# Fitting a nanobody to an acidic helical surface

How does a protein grip a surface where charged and oily groups lie side by side? Carboxylates give up their water reluctantly unless offered a hydrogen bond or a counter-charge, while exposed hydrocarbon prefers to be covered. That was the problem posed by a largely helical, acidic site on a YbjN domain-containing protein from Actinomycetes.

Our target: MGEEISHREAVAEVLRAALDDSGIAWDQPSSDPWTFVAQLPGTRKLSTTCSLRVGEQTLSLNAFVVRRPDENFEEFYRWMLERNTRIYGLSYALDRLGDVYLVGRLPLSAVTPDEIDRLLGTVLENADEPFNQLLELGFASAIRREWEWRVKRGESTRNLEAFGRITGADE

The starting nanobody: EVKLVESGGGLVQPGGSLRLSCAASGSDSLLHTMGWYRQTPGKQRDLVADITIFGRTKYGDSVKGRFTISRDNTKNTVYLQMNSLKPEDTAVYYCYGQTASGEKYWGQGTQVTVSS

Computed backbone of the complex, before any changes:
Amino acid sequence: MGEEISHREAVAEVLRAALDDSGIAWDQPSSDPWTFVAQLPGTRKLSTTCSLRVGEQTLSLNAFVVRRPDENFEEFYRWMLERNTRIYGLSYALDRLGDVYLVGRLPLSAVTPDEIDRLLGTVLENADEPFNQLLELGFASAIRREWEWRVKRGESTRNLEAFGRITGADE
Amino acid sequence: EVKLVESGGGLVQPGGSLRLSCAASGSDSLLHTMGWYRQTPGKQRDLVADITIFGRTKYGDSVKGRFTISRDNTKNTVYLQMNSLKPEDTAVYYCYGQTASGEKYWGQGTQVTVSS
Repeated sequence: MGEEISHREAVAEVLRAALDDSGIAWDQPSSDPWTFVAQLPGTRKLSTTCSLRVGEQTLSLNAFVVRRPDENFEEFYRWMLERNTRIYGLSYALDRLGDVYLVGRLPLSAVTPDEIDRLLGTVLENADEPFNQLLELGFASAIRREWEWRVKRGESTRNLEAFGRITGADE
Repeated sequence: EVKLVESGGGLVQPGGSLRLSCAASGSDSLLHTMGWYRQTPGKQRDLVADITIFGRTKYGDSVKGRFTISRDNTKNTVYLQMNSLKPEDTAVYYCYGQTASGEKYWGQGTQVTVSS
């Protein structure tokens, strides 16, 4: 394996170039130059933070989805487990605090620009696209309280319009 | 379920231009890849162009340099600018979309005819 540039370094360069070519903002923690922290812009969320680490044998991906739900844990987690059967290359998982991530790993030999693009697309499809549905499942009481508080004070409810099934505003 | 709706086809003289649009709607409307295939009678559909949500493009050899694909992710819409049109570009153009997991969706097609 004695090469001028290691396979690990070559894969890290492929990842860096793919992020740059896609116009995705990224940064590296000073303590770990093998980690790329990317901010994926979304339509439901302002951004999704996605950490990609080039290990010695695998590329690891962790993307933040939502914080620990407030309620409705059984339906919330069941939804995720059922959706895991259809997700390309990643799965919903909980961290030690109960916050929800999409996680996955692939061998370094499988890292290509097309594969990176597809995995980042999977993050958007499963962290951004269903975001409002996840909020309805796990945070309905907080949404209802915020809507009622704004109505009571005569303030705008415009940013809650997506949740009409919870608030009753669609009736 | 994703619904794809094309617009912009028609009749144009050789050397002319057309712009196709395709909008995706539905609960799973965020598509990783969107683009166009085209089909002439008796032949299989051929890739014209596609683009990912991150802007990676692919073009069929016969259209490189003449066609430009783009997309607006906030509108779930893909566009094909077709310049320097030739009679051999005459075909039904089908919008397609594909999720990151590989599920494909097709529009109903729009006729493009290049004739003097």

Every structure and every shift in binding came from computation, not experiment. Residues are numbered sequentially along each chain, without an antibody numbering scheme.

At the outset, all three binding loops met the target. His32 in CDR1 and Thr52 in CDR2 hydrogen-bonded to target Asp117, Phe54 in CDR2 covered a hydrophobic patch, and CDR3 lay against target Glu125. Each round mutated the best nanobody so far, which I call the reference.

## Round 1: Position 52

With tyrosine in place of Thr52, predicted affinity was far lower. The threonine had rested against target Asp117 and hydrogen-bonded to it, whereas the mutant could not be placed reliably. Perhaps the ring needed more room than this spot offered.

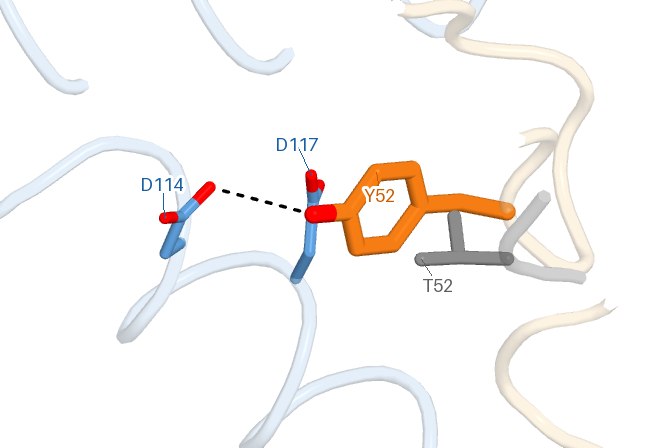
Tyrosine in place of Thr52 near target Asp114 and Asp117, with the old side chain gray, the new one orange and target residues blue. Only one of the repeated predictions is pictured each time, with dashes for its possible hydrogen bonds; the description keeps to bonds found in a majority of the models.

## Round 2: Positions 28, 52 and 54

Asparagine in place of Asp28, serine in place of Thr52 and threonine in place of Phe54 together scored below the reference. Ser52 kept the hydrogen bond to target Asp117, Thr54 added another, and Asn28 gained a backbone hydrogen bond with target Glu129. But Thr54 fell short of target Gly121 and Leu124, and binder Ala100 lost its bond to target Arg118. Those losses may have outweighed the gains, though no single mutation could be blamed.

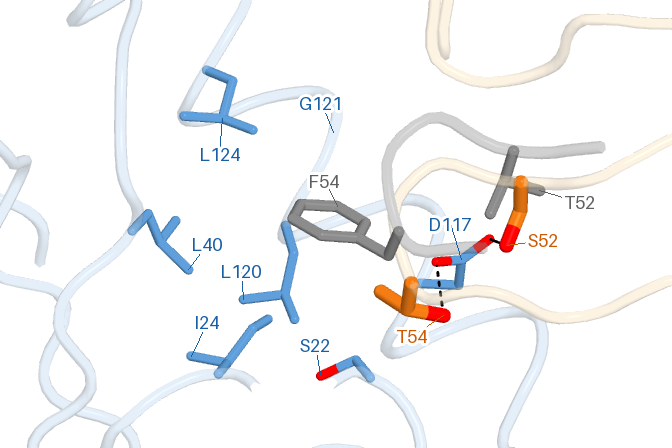
Threonine in place of Phe54 and serine in place of Thr52, near target Ile24, Asp117, Leu120 and Leu124.

## Round 3: Position 102

Arginine in place of Gly102 left predicted affinity about the same and was not kept. This CDR3 glycine had made no lasting contact. The arginine leaned on target Arg118, and binder Ser101 gained a hydrogen bond to the backbone of target Tyr88. Repulsion between the two arginines may have cancelled the benefit.

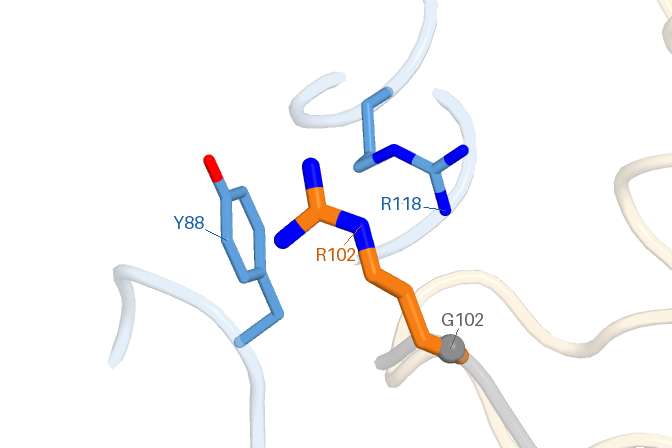
Arginine in place of Gly102, with target Tyr88 and Arg118.

## Round 4: Position 99

Leucine in place of Thr99 was predicted to improve binding, and this design became the reference. Both side chains lay against target Glu125. The new contacts appeared elsewhere, between binder Ser29 and target Glu129 and between binder Ala100 and target Gly121, suggesting that the loops had settled a little differently.

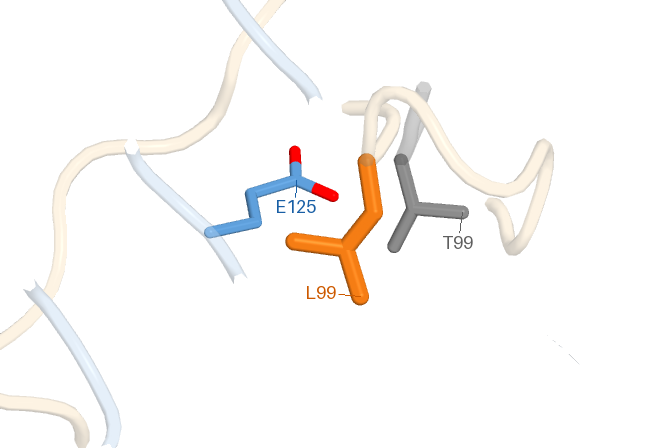
Leucine in place of Thr99, beside target Glu125.

## Round 5: Position 54

Aspartate in place of Phe54 scored far below the reference. The ring had spanned target Ser22, Ile24, Asp117, Leu120, Gly121 and Leu124, and without it no dependable complex emerged. A carboxylate was probably ill suited to a greasy patch bordered by another acid.

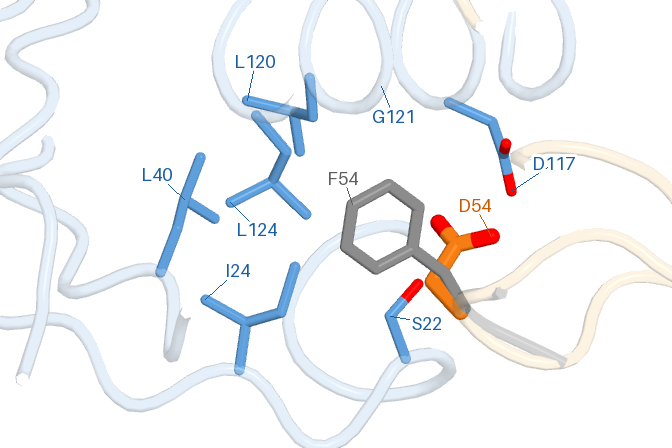
Aspartate in place of Phe54, laid onto the earlier pose near target Ile24, Asp117, Leu120 and Leu124.

## Round 6: Positions 28, 29 and 30

A design with asparagine in place of Asp28, isoleucine in place of Ser29 and isoleucine in place of Leu30 was predicted to bind far worse. In the reference's CDR1, Asp28 formed a salt bridge with target Arg44, Ser29 touched target Glu129, and Leu30 had no regular partner. The mutant's placement was uncertain, so its contacts could not tell us which mutation mattered.

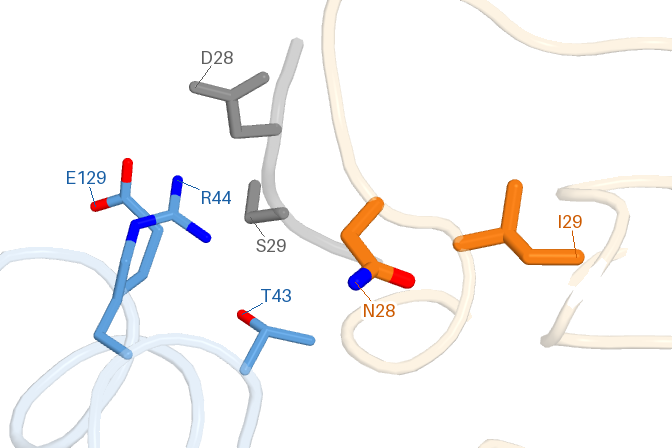
Asparagine in place of Asp28 and isoleucine in place of Ser29, laid onto the earlier pose near target Thr43, Arg44 and Glu129.

## Round 7: Position 29

On its own, isoleucine in place of Ser29 was predicted to impair binding severely. It only grazed target Glu129, and packing was lost between binder Asp28 and target Arg44 and between binder Leu99 and target Glu125. A bulky, nonpolar side chain seemed to unsettle this charged edge, which could account for round 6.

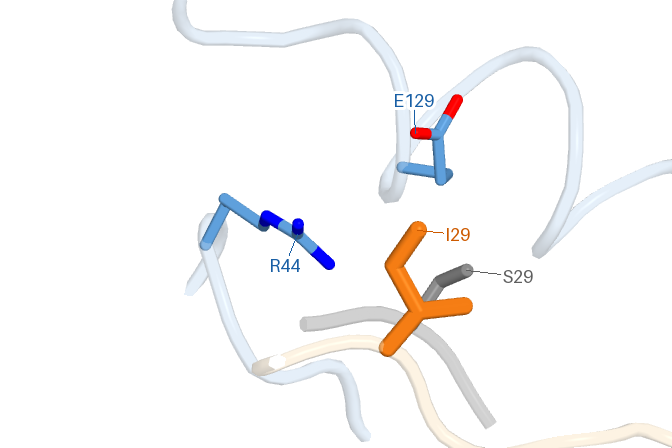
Isoleucine in place of Ser29, with target Arg44 and Glu129.

## Round 8: Position 56

Lysine in place of Arg56 gave a far lower predicted affinity. The CDR2 arginine had lain along target Pro113, Asp114 and Asp117, forming a salt bridge with Asp114. Lysine paired with target Asp21 instead, while binder Asp28 left target Arg44 for Arg83 and Arg86, implying a shifted nanobody. Apparently charge alone could not replace arginine's broad, flat guanidinium group.

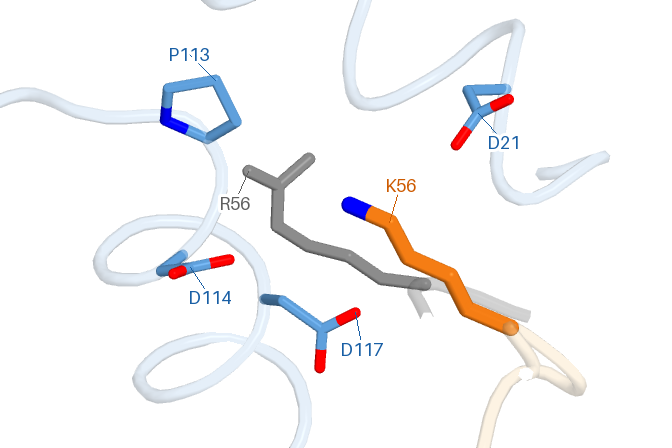
Lysine in place of Arg56, with target Asp21, Pro113, Asp114 and Asp117.

## Round 9: Positions 54, 58 and 100

Next came tryptophan in place of Phe54, proline in place of Lys58 and valine in place of Ala100, which scored far below the reference. These mutations altered the ring on the hydrophobic patch, removed a salt bridge to target Asp114, and enlarged a side chain nestled against target Gly121 and Thr122. No trustworthy arrangement was found, and any of the three could have been responsible.

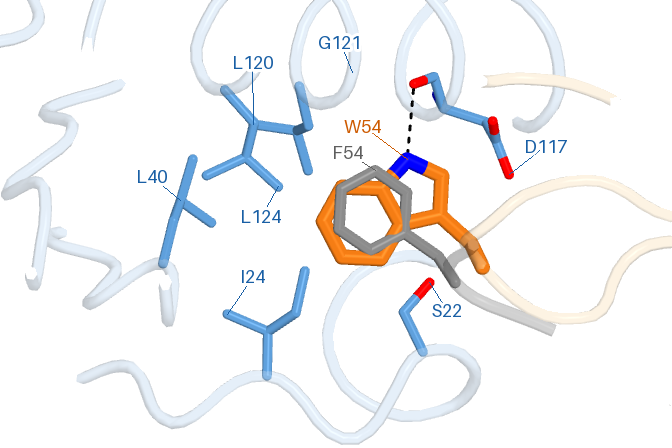
Tryptophan in place of Phe54, near target Ile24, Leu120, Gly121 and Leu124.

## Round 10: Positions 28, 30 and 103

With asparagine in place of Asp28, isoleucine in place of Leu30 and valine in place of Glu103, predicted affinity was higher, and all three entered the reference. The contacts did not explain why. Asn28 gave up the salt bridge to target Arg44, Ile30 merely brushed the area around target Asp128 and Glu129, and position 103 in CDR3 had no stable contact before or after. Shedding two negative charges may have helped against an acidic surface.

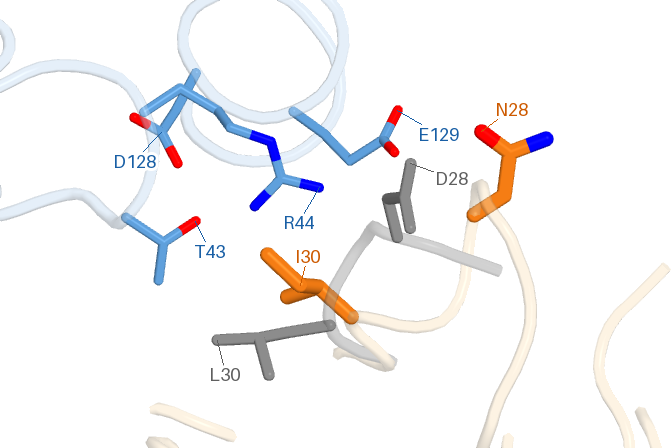
Asparagine in place of Asp28 and isoleucine in place of Leu30 near target Thr43, Arg44, Asp128 and Glu129, with the old binder laid onto the new pose.

## Round 11: Position 29

In this new background, isoleucine in place of Ser29 was predicted to bind far worse. The serine had no persistent target contact here, yet replacing it left the complex poorly defined. That hinted at a role in loop shape, or simply a lack of space.

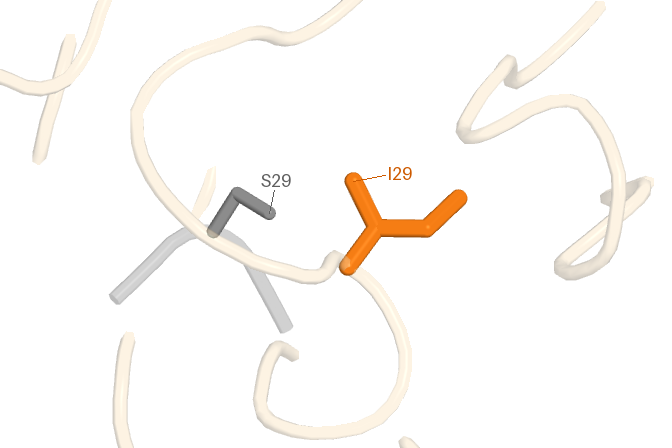
Isoleucine in place of Ser29, laid onto the earlier pose, with no target residue near enough to draw.

## Round 12: Position 54

Leucine in place of Phe54 scored far below the reference. It still reached target Ile24, Asp117 and Leu120 but missed Gly121 and Leu124, and binder Ala100 lost its backbone bond to target Arg118. The same losses had appeared in round 2, suggesting that the ring's reach mattered as well as its oiliness.

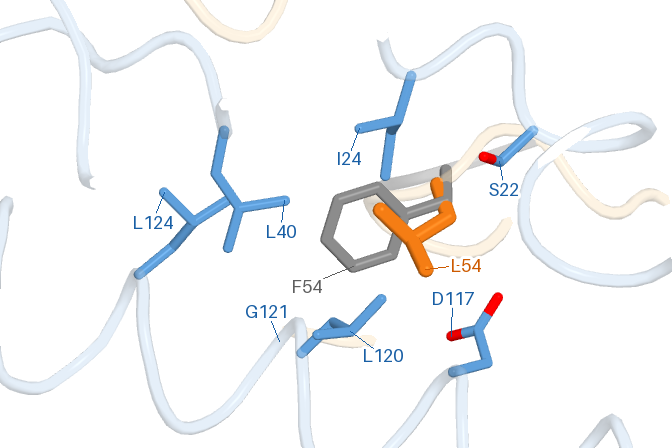
Leucine in place of Phe54, near target Ile24, Asp117, Leu120, Gly121 and Leu124.

## Round 13: Position 99

Threonine in place of Leu99, a reversal of round 4, scored about level with the reference, so leucine stayed. Contact with target Glu125 became fainter at no evident cost. Leucine's earlier advantage may therefore have depended on the surrounding sequence.

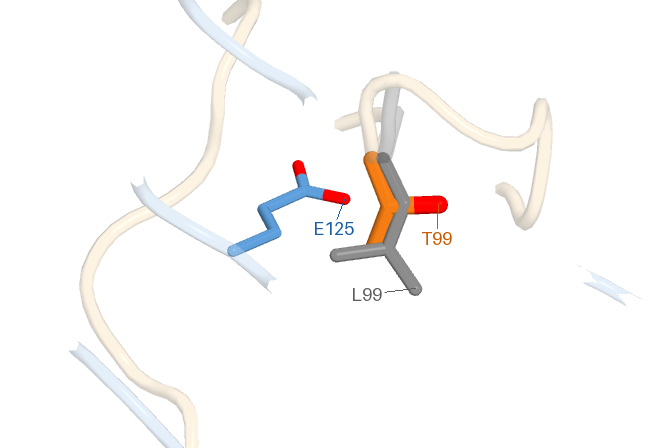
Threonine in place of Leu99, beside target Glu125.

## Round 14: Position 54

Arginine in place of Phe54 was predicted to impair binding greatly, and it yielded no convincing bound geometry. Although the site was acidic overall, the ring had covered target Ile24, Leu120 and Leu124, where a charge of either sign was probably costly to bury.

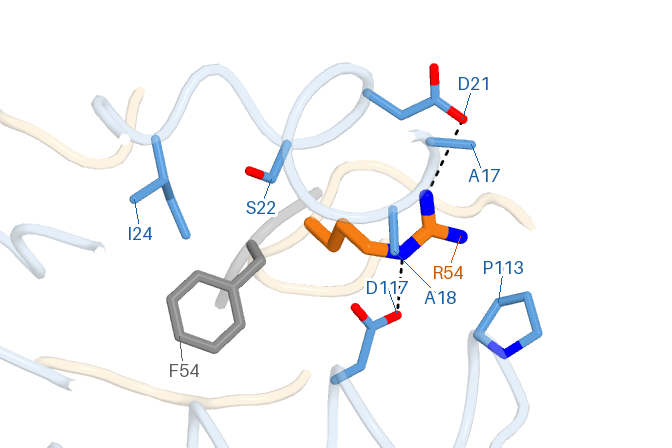
Arginine in place of Phe54, with target Asp21, Ser22, Ile24, Pro113 and Asp117.

## Round 15: Positions 28, 56 and 99

Combining valine in place of Asn28, glycine in place of Arg56 and proline in place of Leu99 made predicted affinity far lower. Val28, like the asparagine, only skimmed target Glu129. Gly56 lost the salt bridge to target Asp114, and Pro99 scarcely met target Glu125, although binder Ser101 gained hydrogen bonds to target Tyr88 and Glu125. Round 8 made the missing arginine a plausible cause, but its effect was not isolated here.

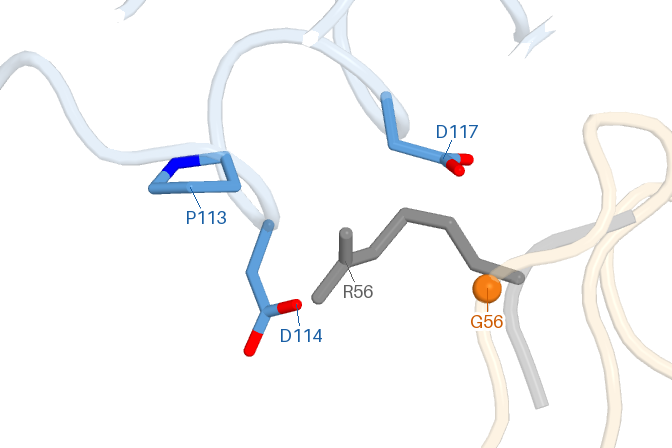
Glycine in place of Arg56, with target Pro113, Asp114 and Asp117.

## Round 16: Position 100

With glycine in place of Ala100, the nanobody was predicted to bind far worse. The backbone hydrogen bonds to target Arg118 and Glu125 survived, but packing against target Gly121 and Thr122 vanished, and binder Arg56 no longer rested on target Asp117. One methyl group may have both filled a small space and restrained CDR3.

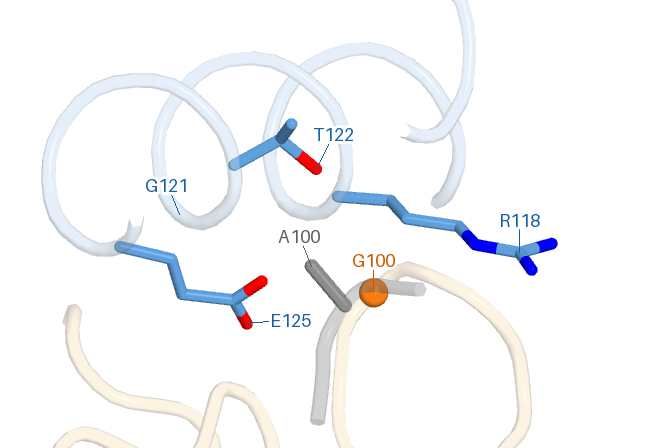
Glycine in place of Ala100, with target Arg118, Gly121, Thr122 and Glu125.

## Round 17: Position 31

Isoleucine in place of Leu31 scored above the reference and was kept. The leucine had made no steady contact, and isoleucine only brushed target Glu125. Its CDR1 neighbours gained more: Ser29 formed side-chain and backbone hydrogen bonds with target Glu129, and Ile30 settled against target Glu125. Branching close to the backbone may have positioned the loop for those contacts.

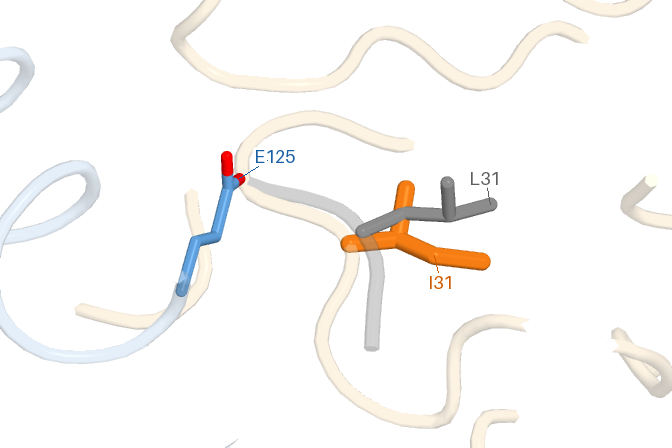
Isoleucine in place of Leu31, near target Glu125.

## What the target asked of a binder

Round 17 gave the best design, predicted to bind far better than the start. It carried asparagine in place of Asp28, isoleucine in place of both Leu30 and Leu31, leucine in place of Thr99 and valine in place of Glu103.

The final sequence: EVKLVESGGGLVQPGGSLRLSCAASGSNSIIHTMGWYRQTPGKQRDLVADITIFGRTKYGDSVKGRFTISRDNTKNTVYLQMNSLKPEDTAVYYCYGQLASGVKYWGQGTQVTVSS

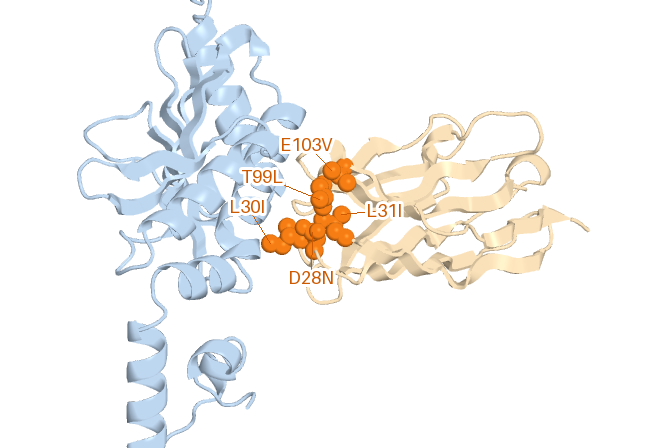
The whole final complex, with the target pale blue, the binder pale orange and side chains that differ from the start as orange spheres.

This confidently modelled interface centred on the target helix running through Asp117 and Glu125. Binder His32 and Thr52 hydrogen-bonded to target Asp117, binder Arg56 and Lys58 paired with target Asp114, and binder Ile53 joined Phe54 on target Leu124. In this core, the predictions favored keeping phenylalanine at 54 to span the hydrophobic patch, arginine at 56 for packing as well as charge, a small hydroxyl-bearing residue at 52, and alanine at 100 to sit close against the helix.

The predicted gains came around that core. They favored serine at 29, bonded to target Arg44 and Glu129, supported by isoleucine at 31. Ile30, which finally lay along target Leu124, Glu125, Asp128 and Glu129, was favored as part of a set that also removed the binder's acids at 28 and 103. Position 99 accepted either leucine or threonine in the later background.

The predictions argued against a large ring at 52, a charged or smaller residue at 54, and hydrophobic bulk at 29. Even lysine at 56 and glycine at 100, modest mutations on paper, carried large predicted costs.